# Side-chain changes in a minibinder against a probable molybdenum cofactor guanylyltransferase

The target is a probable molybdenum cofactor guanylyltransferase from Bradymonadales.

Target sequence: MAGQPHSARLALEDAGRSDSSGQKRRSAALRAGGRLAHALSERVGYVLAGGQARRLGEDKARAQLVGGVTLLAWVTERLSPAVASWTAVGAKAGEYEDLGVRTIGDRWPGQGPLGGIATAAIDRGRGWFFVTSCDAVWARAAWVEQLWEARRSPAVVFEHQGRLEPLFGWYRAELAPDLEAAMEGGQRSVWRFLEAVGARRLDAPGEWESGQGINDPQALARARAKAQKILRGDR

Starting binder sequence: SRRRVRRARARARVLLARAFTGRASVPEVQRFLERFAREQGLEPEFERERRRLEAQGFDPHQISIIMLIIARRELWRAARR

The predicted pose of the binder on its target:
Amino acid sequence: MAGQPHSARLALEDAGRSDSSGQKRRSAALRAGGRLAHALSERVGYVLAGGQARRLGEDKARAQLVGGVTLLAWVTERLSPAVASWTAVGAKAGEYEDLGVRTIGDRWPGQGPLGGIATAAIDRGRGWFFVTSCDAVWARAAWVEQLWEARRSPAVVFEHQGRLEPLFGWYRAELAPDLEAAMEGGQRSVWRFLEAVGARRLDAPGEWESGQGINDPQALARARAKAQKILRGDR
Amino acid sequence: SRRRVRRARARARVLLARAFTGRASVPEVQRFLERFAREQGLEPEFERERRRLEAQGFDPHQISIIMLIIARRELWRAARR
Repeated sequence: MAGQPHSARLALEDAGRSDSSGQKRRSAALRAGGRLAHALSERVGYVLAGGQARRLGEDKARAQLVGGVTLLAWVTERLSPAVASWTAVGAKAGEYEDLGVRTIGDRWPGQGPLGGIATAAIDRGRGWFFVTSCDAVWARAAWVEQLWEARRSPAVVFEHQGRLEPLFGWYRAELAPDLEAAMEGGQRSVWRFLEAVGARRLDAPGEWESGQGINDPQALARARAKAQKILRGDR
Repeated sequence: SRRRVRRARARARVLLARAFTGRASVPEVQRFLERFAREQGLEPEFERERRRLEAQGFDPHQISIIMLIIARRELWRAARR
């Protein structure tokens, strides 16, 4: 028991919040009404926020999407039903704390998302963590849940039109040595890394939109329009 | 207290999830936001933000979602002080 990720020690003691799941083998002290809070507390998320959008002339994560809500806030809050806590991987520690998100500095600055994932794995230390980009404006918490339910070591991501979608998935923190070795060896492709480690692939949901970068004003305008539709109850 | 702030953050998460799926009533969200603003001394700031959103043409449901996001940011910051 000592070697397992301990997601339930601080679980709620409220018996009135129990759900019908049969997951009672973690420990006797954890079987009661703390199970839902316990399960969600394991779901630690990282948002990759490093990346200058030169054509935007600003930090992309801070770009306003709707009603003064930043891209960073929208993506993390939209997915929060499935993810208990968020850490941003930015250019430096603390960078987005004024926006209400714990932030660590990318250990491989300017070297692409694989370095950001490696940074997250090192910070997580042990267990599963979710990775998303701050571009994922249309992503749904239900998709994060779908991937969580299908998790298998060392990682699970969607596949769409024959291509992996690596910046929306669950990874094991125990990948950190492999991620570090890949970065030191010059690998920069998350897709190739995931193939090499044997990540699980799920067919993407039918409403999946390929993660196009928000790197210019036109892409940002499309993202704003999508957020407005979501707020109206449209898709 | 930190315990009170943590409970408020958890409630705001539940309300926000329900609001994004059309399952939270506007009055329920408004009561939560009013209590939070009063407890944190943020009533003028929250009223200013609400009026700004109204002037931009957002309806009460949309304002509920946006204001919950703002509240969760402030609750996170409060927990770190």

All structures and binding outcomes described here are computed predictions, with no affinity measurements behind them.

## F58I

F58I is predicted to weaken binding greatly relative to the starting design, the first baseline. Phe58, in a binder loop, rests against the target's loop residues Val66 and Gly67. Isoleucine leaves these for the target's Leu231, and the binder shifts, pulling its Phe20 off the target's Trp74 and Ile230. A branched side chain may fit the exposed glycine backbone less well than a flat ring.

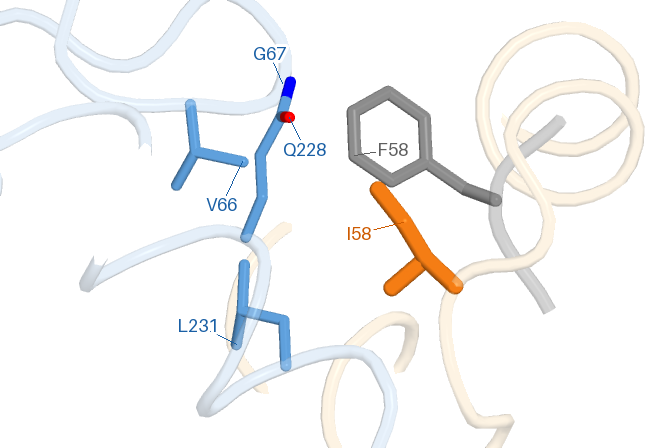
F58I, with the old side chain in gray, the new one in orange, and target residues Val66, Gly67, Gln228 and Leu231 in blue. Here and below, any dashes link polar atoms that lie close in one sampled model; some don't hold up in repeat predictions, and the text doesn't count them.

## R13F

The R13F mutant comes out far behind in the prediction. In the binder's first helix, Arg13 lies against the target's Leu40, Ser80 and Ala84 and hydrogen-bonds to the Ala84 backbone. Phenylalanine keeps Ser80 but otherwise turns to the target's Ser7 and Pro81 as the pose moves. Arginine's reach and polar tip probably both matter here.

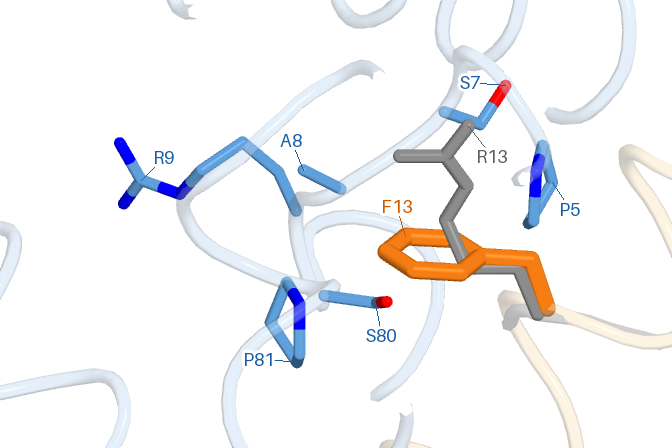
R13F near target Ser7, Ser80 and Pro81, with the old binder superimposed on the new pose.

## F20D

A large loss of binding is predicted for F20D. Phe20, also in the binder's first helix, nestles among the target's Trp74, Arg78 and Ile230. Aspartate trades this packing for a salt bridge to Arg78, and the binder repositions. The charge pair apparently cannot replace a broad nonpolar surface.

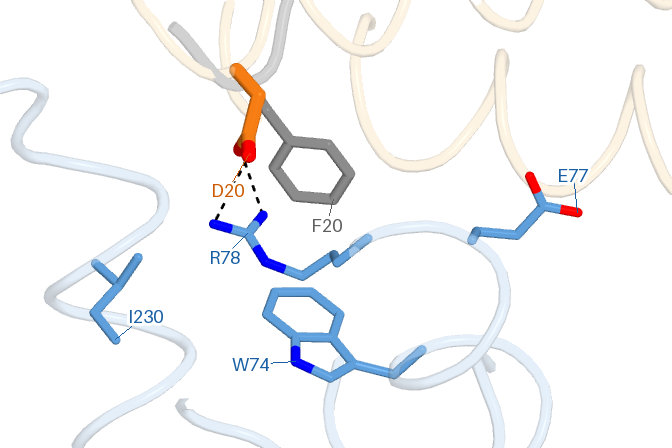
F20D beside target Trp74, Glu77, Arg78 and Ile230.

## F58P

F58P falls far behind the baseline in the prediction. Proline gives up the ring's hold on the target's Val66 and Gly67 and finds no lasting contact of its own. The pose moves, and the binder's Phe20 loses the target's Ile230. Proline's restricted backbone may add to the cost of removing the ring.

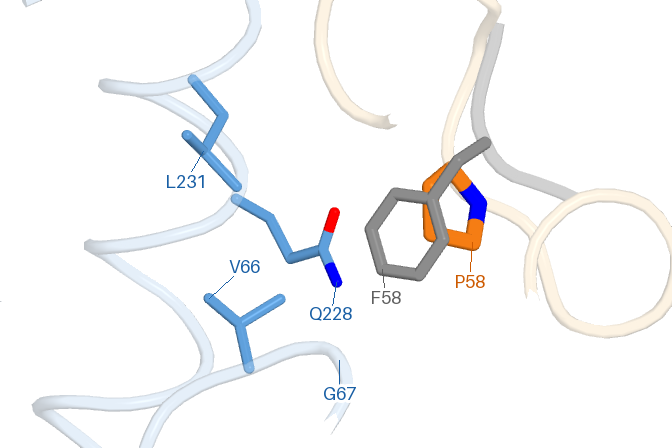
F58P with target Val66, Gly67, Gln228 and Leu231.

## Q62E

Q62E is predicted to strengthen binding and becomes the baseline. Gln62, in the binder's fourth helix, leans on the target's Leu231. Glutamate preserves that contact and, in an adjusted pose, adds a hydrogen bond to the target's Gln228 and a salt bridge to its Arg232. The likely advantage is a complementary charge gained with almost no change in shape.

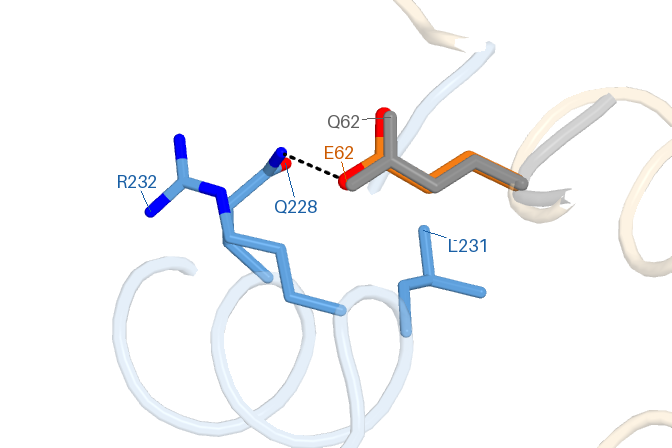
Q62E beside target Gln228, Leu231 and Arg232.

## R73E

With R73E, predicted binding weakens sharply. Arg73, in the binder's fourth helix, packs against the target's Leu99, whereas the shorter glutamate only grazes Leu99 and Gly100. New hydrogen bonds to the target backbone elsewhere do not compensate. Besides losing packing, the change puts a negative charge near the target's Glu97 and Asp98, which may repel it.

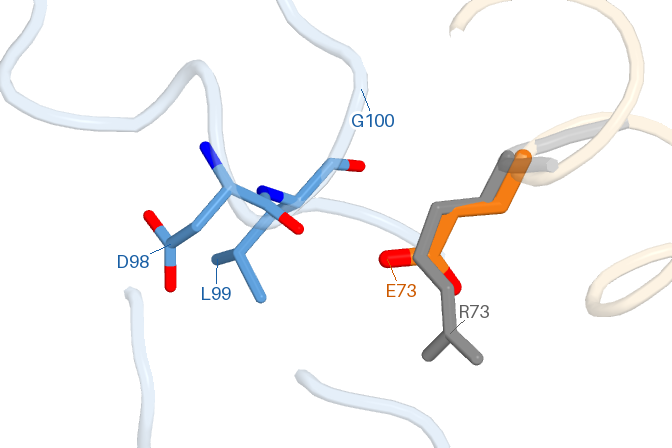
R73E next to target Asp98, Leu99 and Gly100.

## F58S

F58S comes out behind in the prediction. Serine, in the binder loop, loses the target's Val66 and Gly67 and makes no stable contact. Isoleucine and proline lost the same partners, suggesting that this packing is the ring's main contribution. Those changes also displaced the binder, which may explain their heavier penalties.

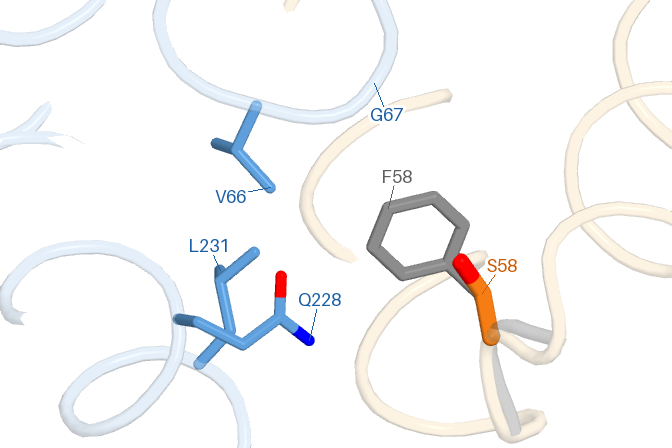
F58S with target Val66, Gly67, Gln228 and Leu231.

## F20W

The prediction puts F20W ahead, and it joins Q62E in the baseline. Tryptophan retains phenylalanine's contacts with the target's Trp74, Arg78 and Ile230, extends the packing to Glu77, and hydrogen-bonds to that residue's backbone. The larger ring seems to cover this helical surface more fully, and its NH offers a donor that phenylalanine lacks.

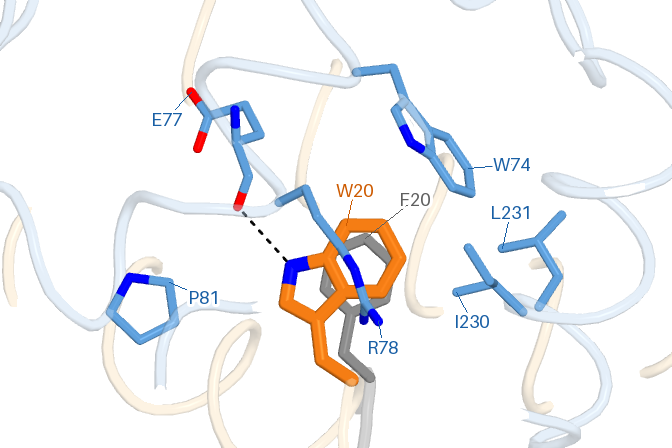
F20W among target Trp74, Glu77, Arg78, Pro81 and Ile230.

## R77V

R77V leaves predicted binding about the same and is not kept. The binder's Arg77, in the fourth helix, only brushes the target's Glu97 and Asp98, and valine has no persistent contact. Although close to these acids, the arginine appears to contribute little.

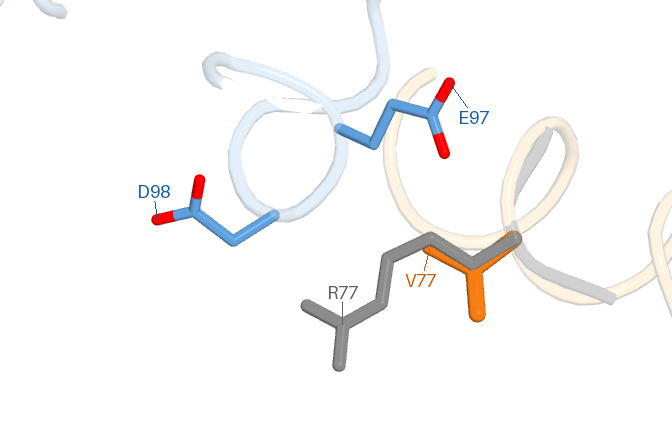
R77V near target Glu97 and Asp98.

## F36V

F36V is predicted to strengthen binding and is carried forward. Neither side chain at this position in the binder's second helix makes steady contact with the target. Elsewhere, the binder's Arg9 gains a salt bridge to the target's Glu77, while the binder's Arg13 loses a backbone hydrogen bond with the target's Ser80. The smaller residue may let the helices settle differently, but the contacts do not establish a cause.

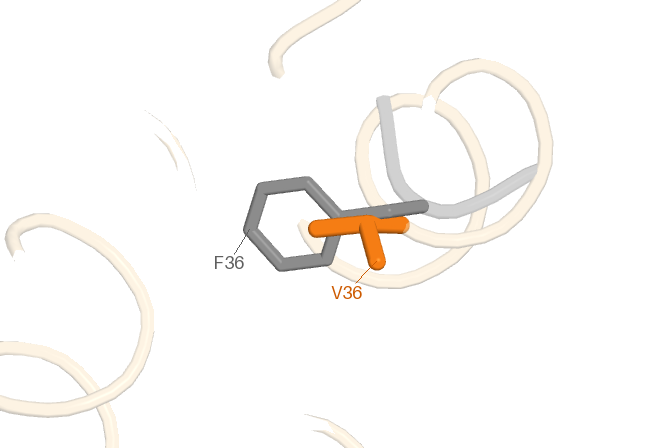
F36V, with no target residue close enough to be drawn.

## R72W

R72W is predicted to weaken binding substantially. From the binder's fourth helix, Arg72 packs against the target's Glu77 and forms a salt bridge with it. Tryptophan merely skims the target's Glu77 and Gly100, and the bridge from the binder's Arg9 to Glu77 also disappears. Extra packing elsewhere does not offset this, suggesting that the acid needs a positive partner.

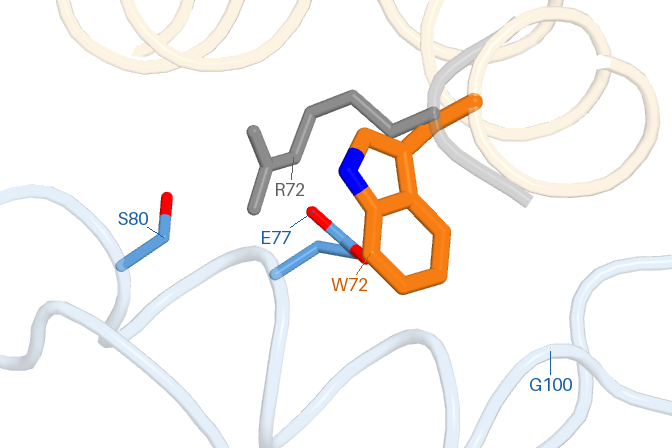
R72W beside target Glu77, Ser80 and Gly100.

## W20L

The W20L mutant trails far behind in the prediction. In the current baseline, the binder's Trp20 spans the target's Trp74, Glu77, Arg78 and Pro81 and hydrogen-bonds to the Glu77 backbone. Leucine holds only Arg78. Taken with the other residues tried here, this implies that the site favors a large aromatic ring, and that hydrophobicity alone is insufficient.

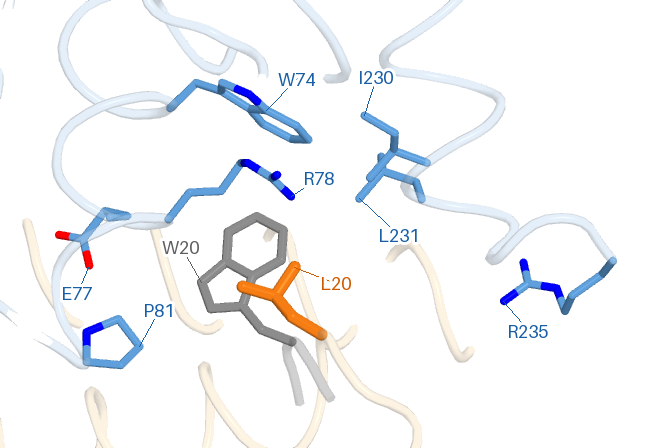
W20L among target Trp74, Glu77, Arg78 and Pro81.

## R77W

Predicted binding is essentially unchanged by R77W, so the baseline stands. Where the binder's arginine makes glancing contact with the target's Glu97, Asp98 and Gly100, tryptophan packs against Asp98 and hydrogen-bonds to the Glu97 backbone. These additions bring no evident benefit. As valine was also neutral, the position seems tolerant.

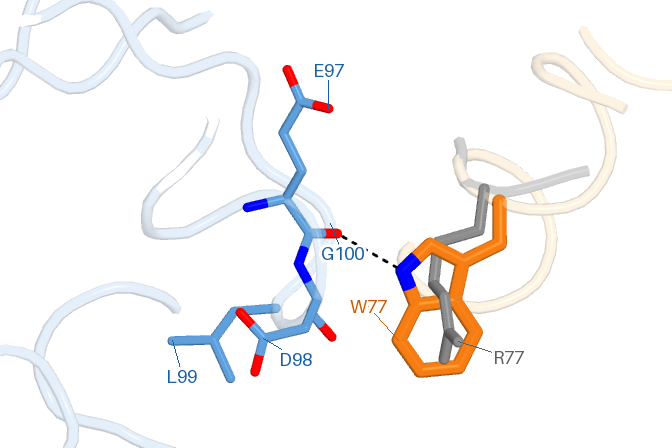
R77W alongside target Glu97, Asp98, Leu99 and Gly100.

## H61V

H61V comes out level in the prediction and is set aside. His61, in the binder's fourth helix, lightly touches the target's Leu231 and Arg235, and valine keeps only a faint contact with Arg235. There is probably little interaction here to lose.

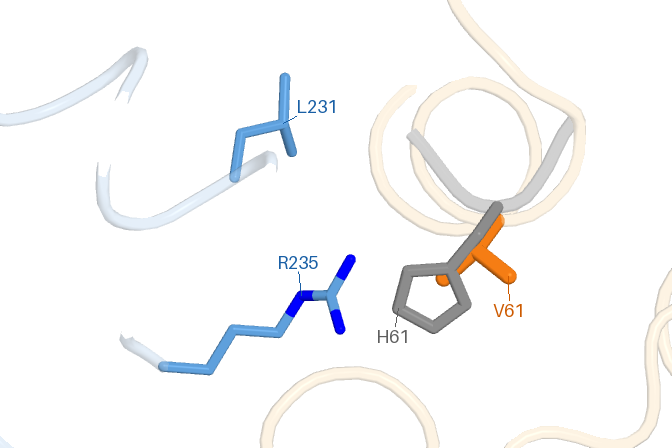
H61V near target Leu231 and Arg235.

## A17K

A17K makes no appreciable difference to predicted binding and is not adopted. Alanine and lysine both pack against the target's Pro81 from the binder's first helix. The base of the side chain presumably supplies this contact, leaving lysine's charged end without a partner.

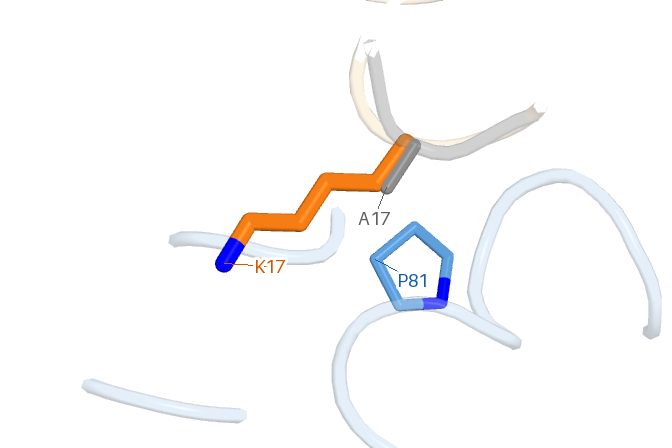
A17K against target Pro81.

## R80N

R80N also ties with the baseline in the prediction and is not retained. Arg80, near the binder's C-terminus, forms a salt bridge with the target's Glu97, while asparagine has no lasting contact. Such a peripheral bridge may be worth little because water competes for both charges.

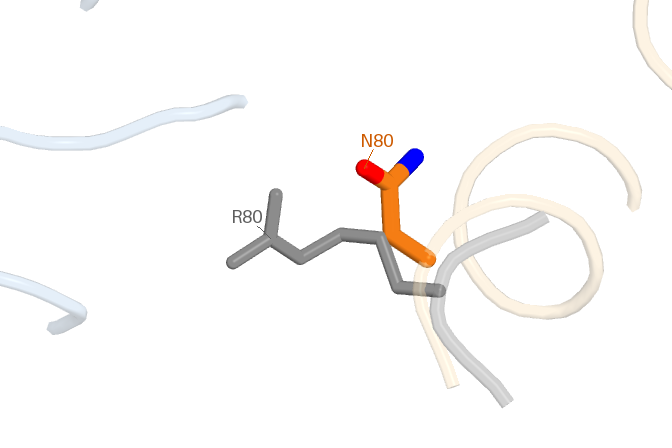
R80N, with the old binder superimposed on the new pose and no target residue close enough to be drawn.

## The resulting design

The best design combines Q62E, F20W and F36V. It comes out far ahead of the starting binder in the prediction, and its interface is modelled with confidence.

Final binder sequence: SRRRVRRARARARVLLARAWTGRASVPEVQRFLERVAREQGLEPEFERERRRLEAQGFDPHEISIIMLIIARRELWRAARR

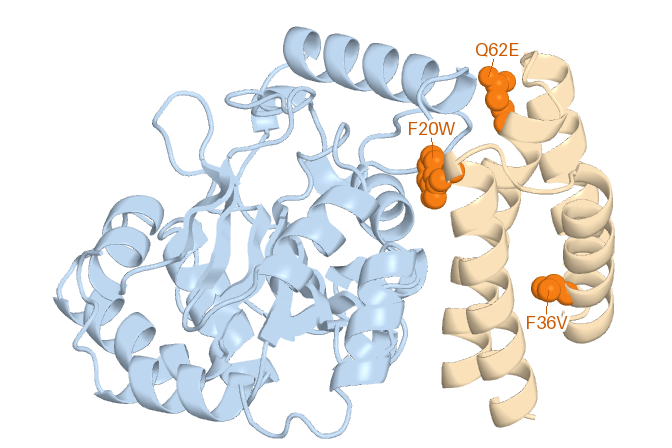
The final complex, with the target in pale blue, the binder in pale orange, and the side chains changed by F20W, F36V and Q62E as orange spheres.

## What the target wants from a binder

The predictions favor aromatic rings at two binder positions: tryptophan at 20, covering the target's Trp74, Glu77, Arg78 and Pro81, and phenylalanine at 58, against its Val66, Gly67 and Leu231. They also favor arginine at binder positions 13, 72 and 73, facing the target's Leu40 and Ser80, its Glu77, and its Leu99, respectively.

Glutamate is preferred to glutamine at binder position 62, although the final model retains only its packing on the target's Leu231, so the salt bridge seen earlier is an uncertain explanation. Valine is preferred to phenylalanine at binder position 36, probably for indirect reasons. The binder's Ile65, Ile66, Ile69 and Trp76 supply further packing and its Arg9 pairs with the target's Glu77, but these were not varied.

Binder positions 17, 61, 77 and 80 tolerate the changes tried without gaining from them. The predictions argue against smaller, nonaromatic residues at 20 and 58, aromatic replacements for the arginines at 13 and 72, and an acid at 73.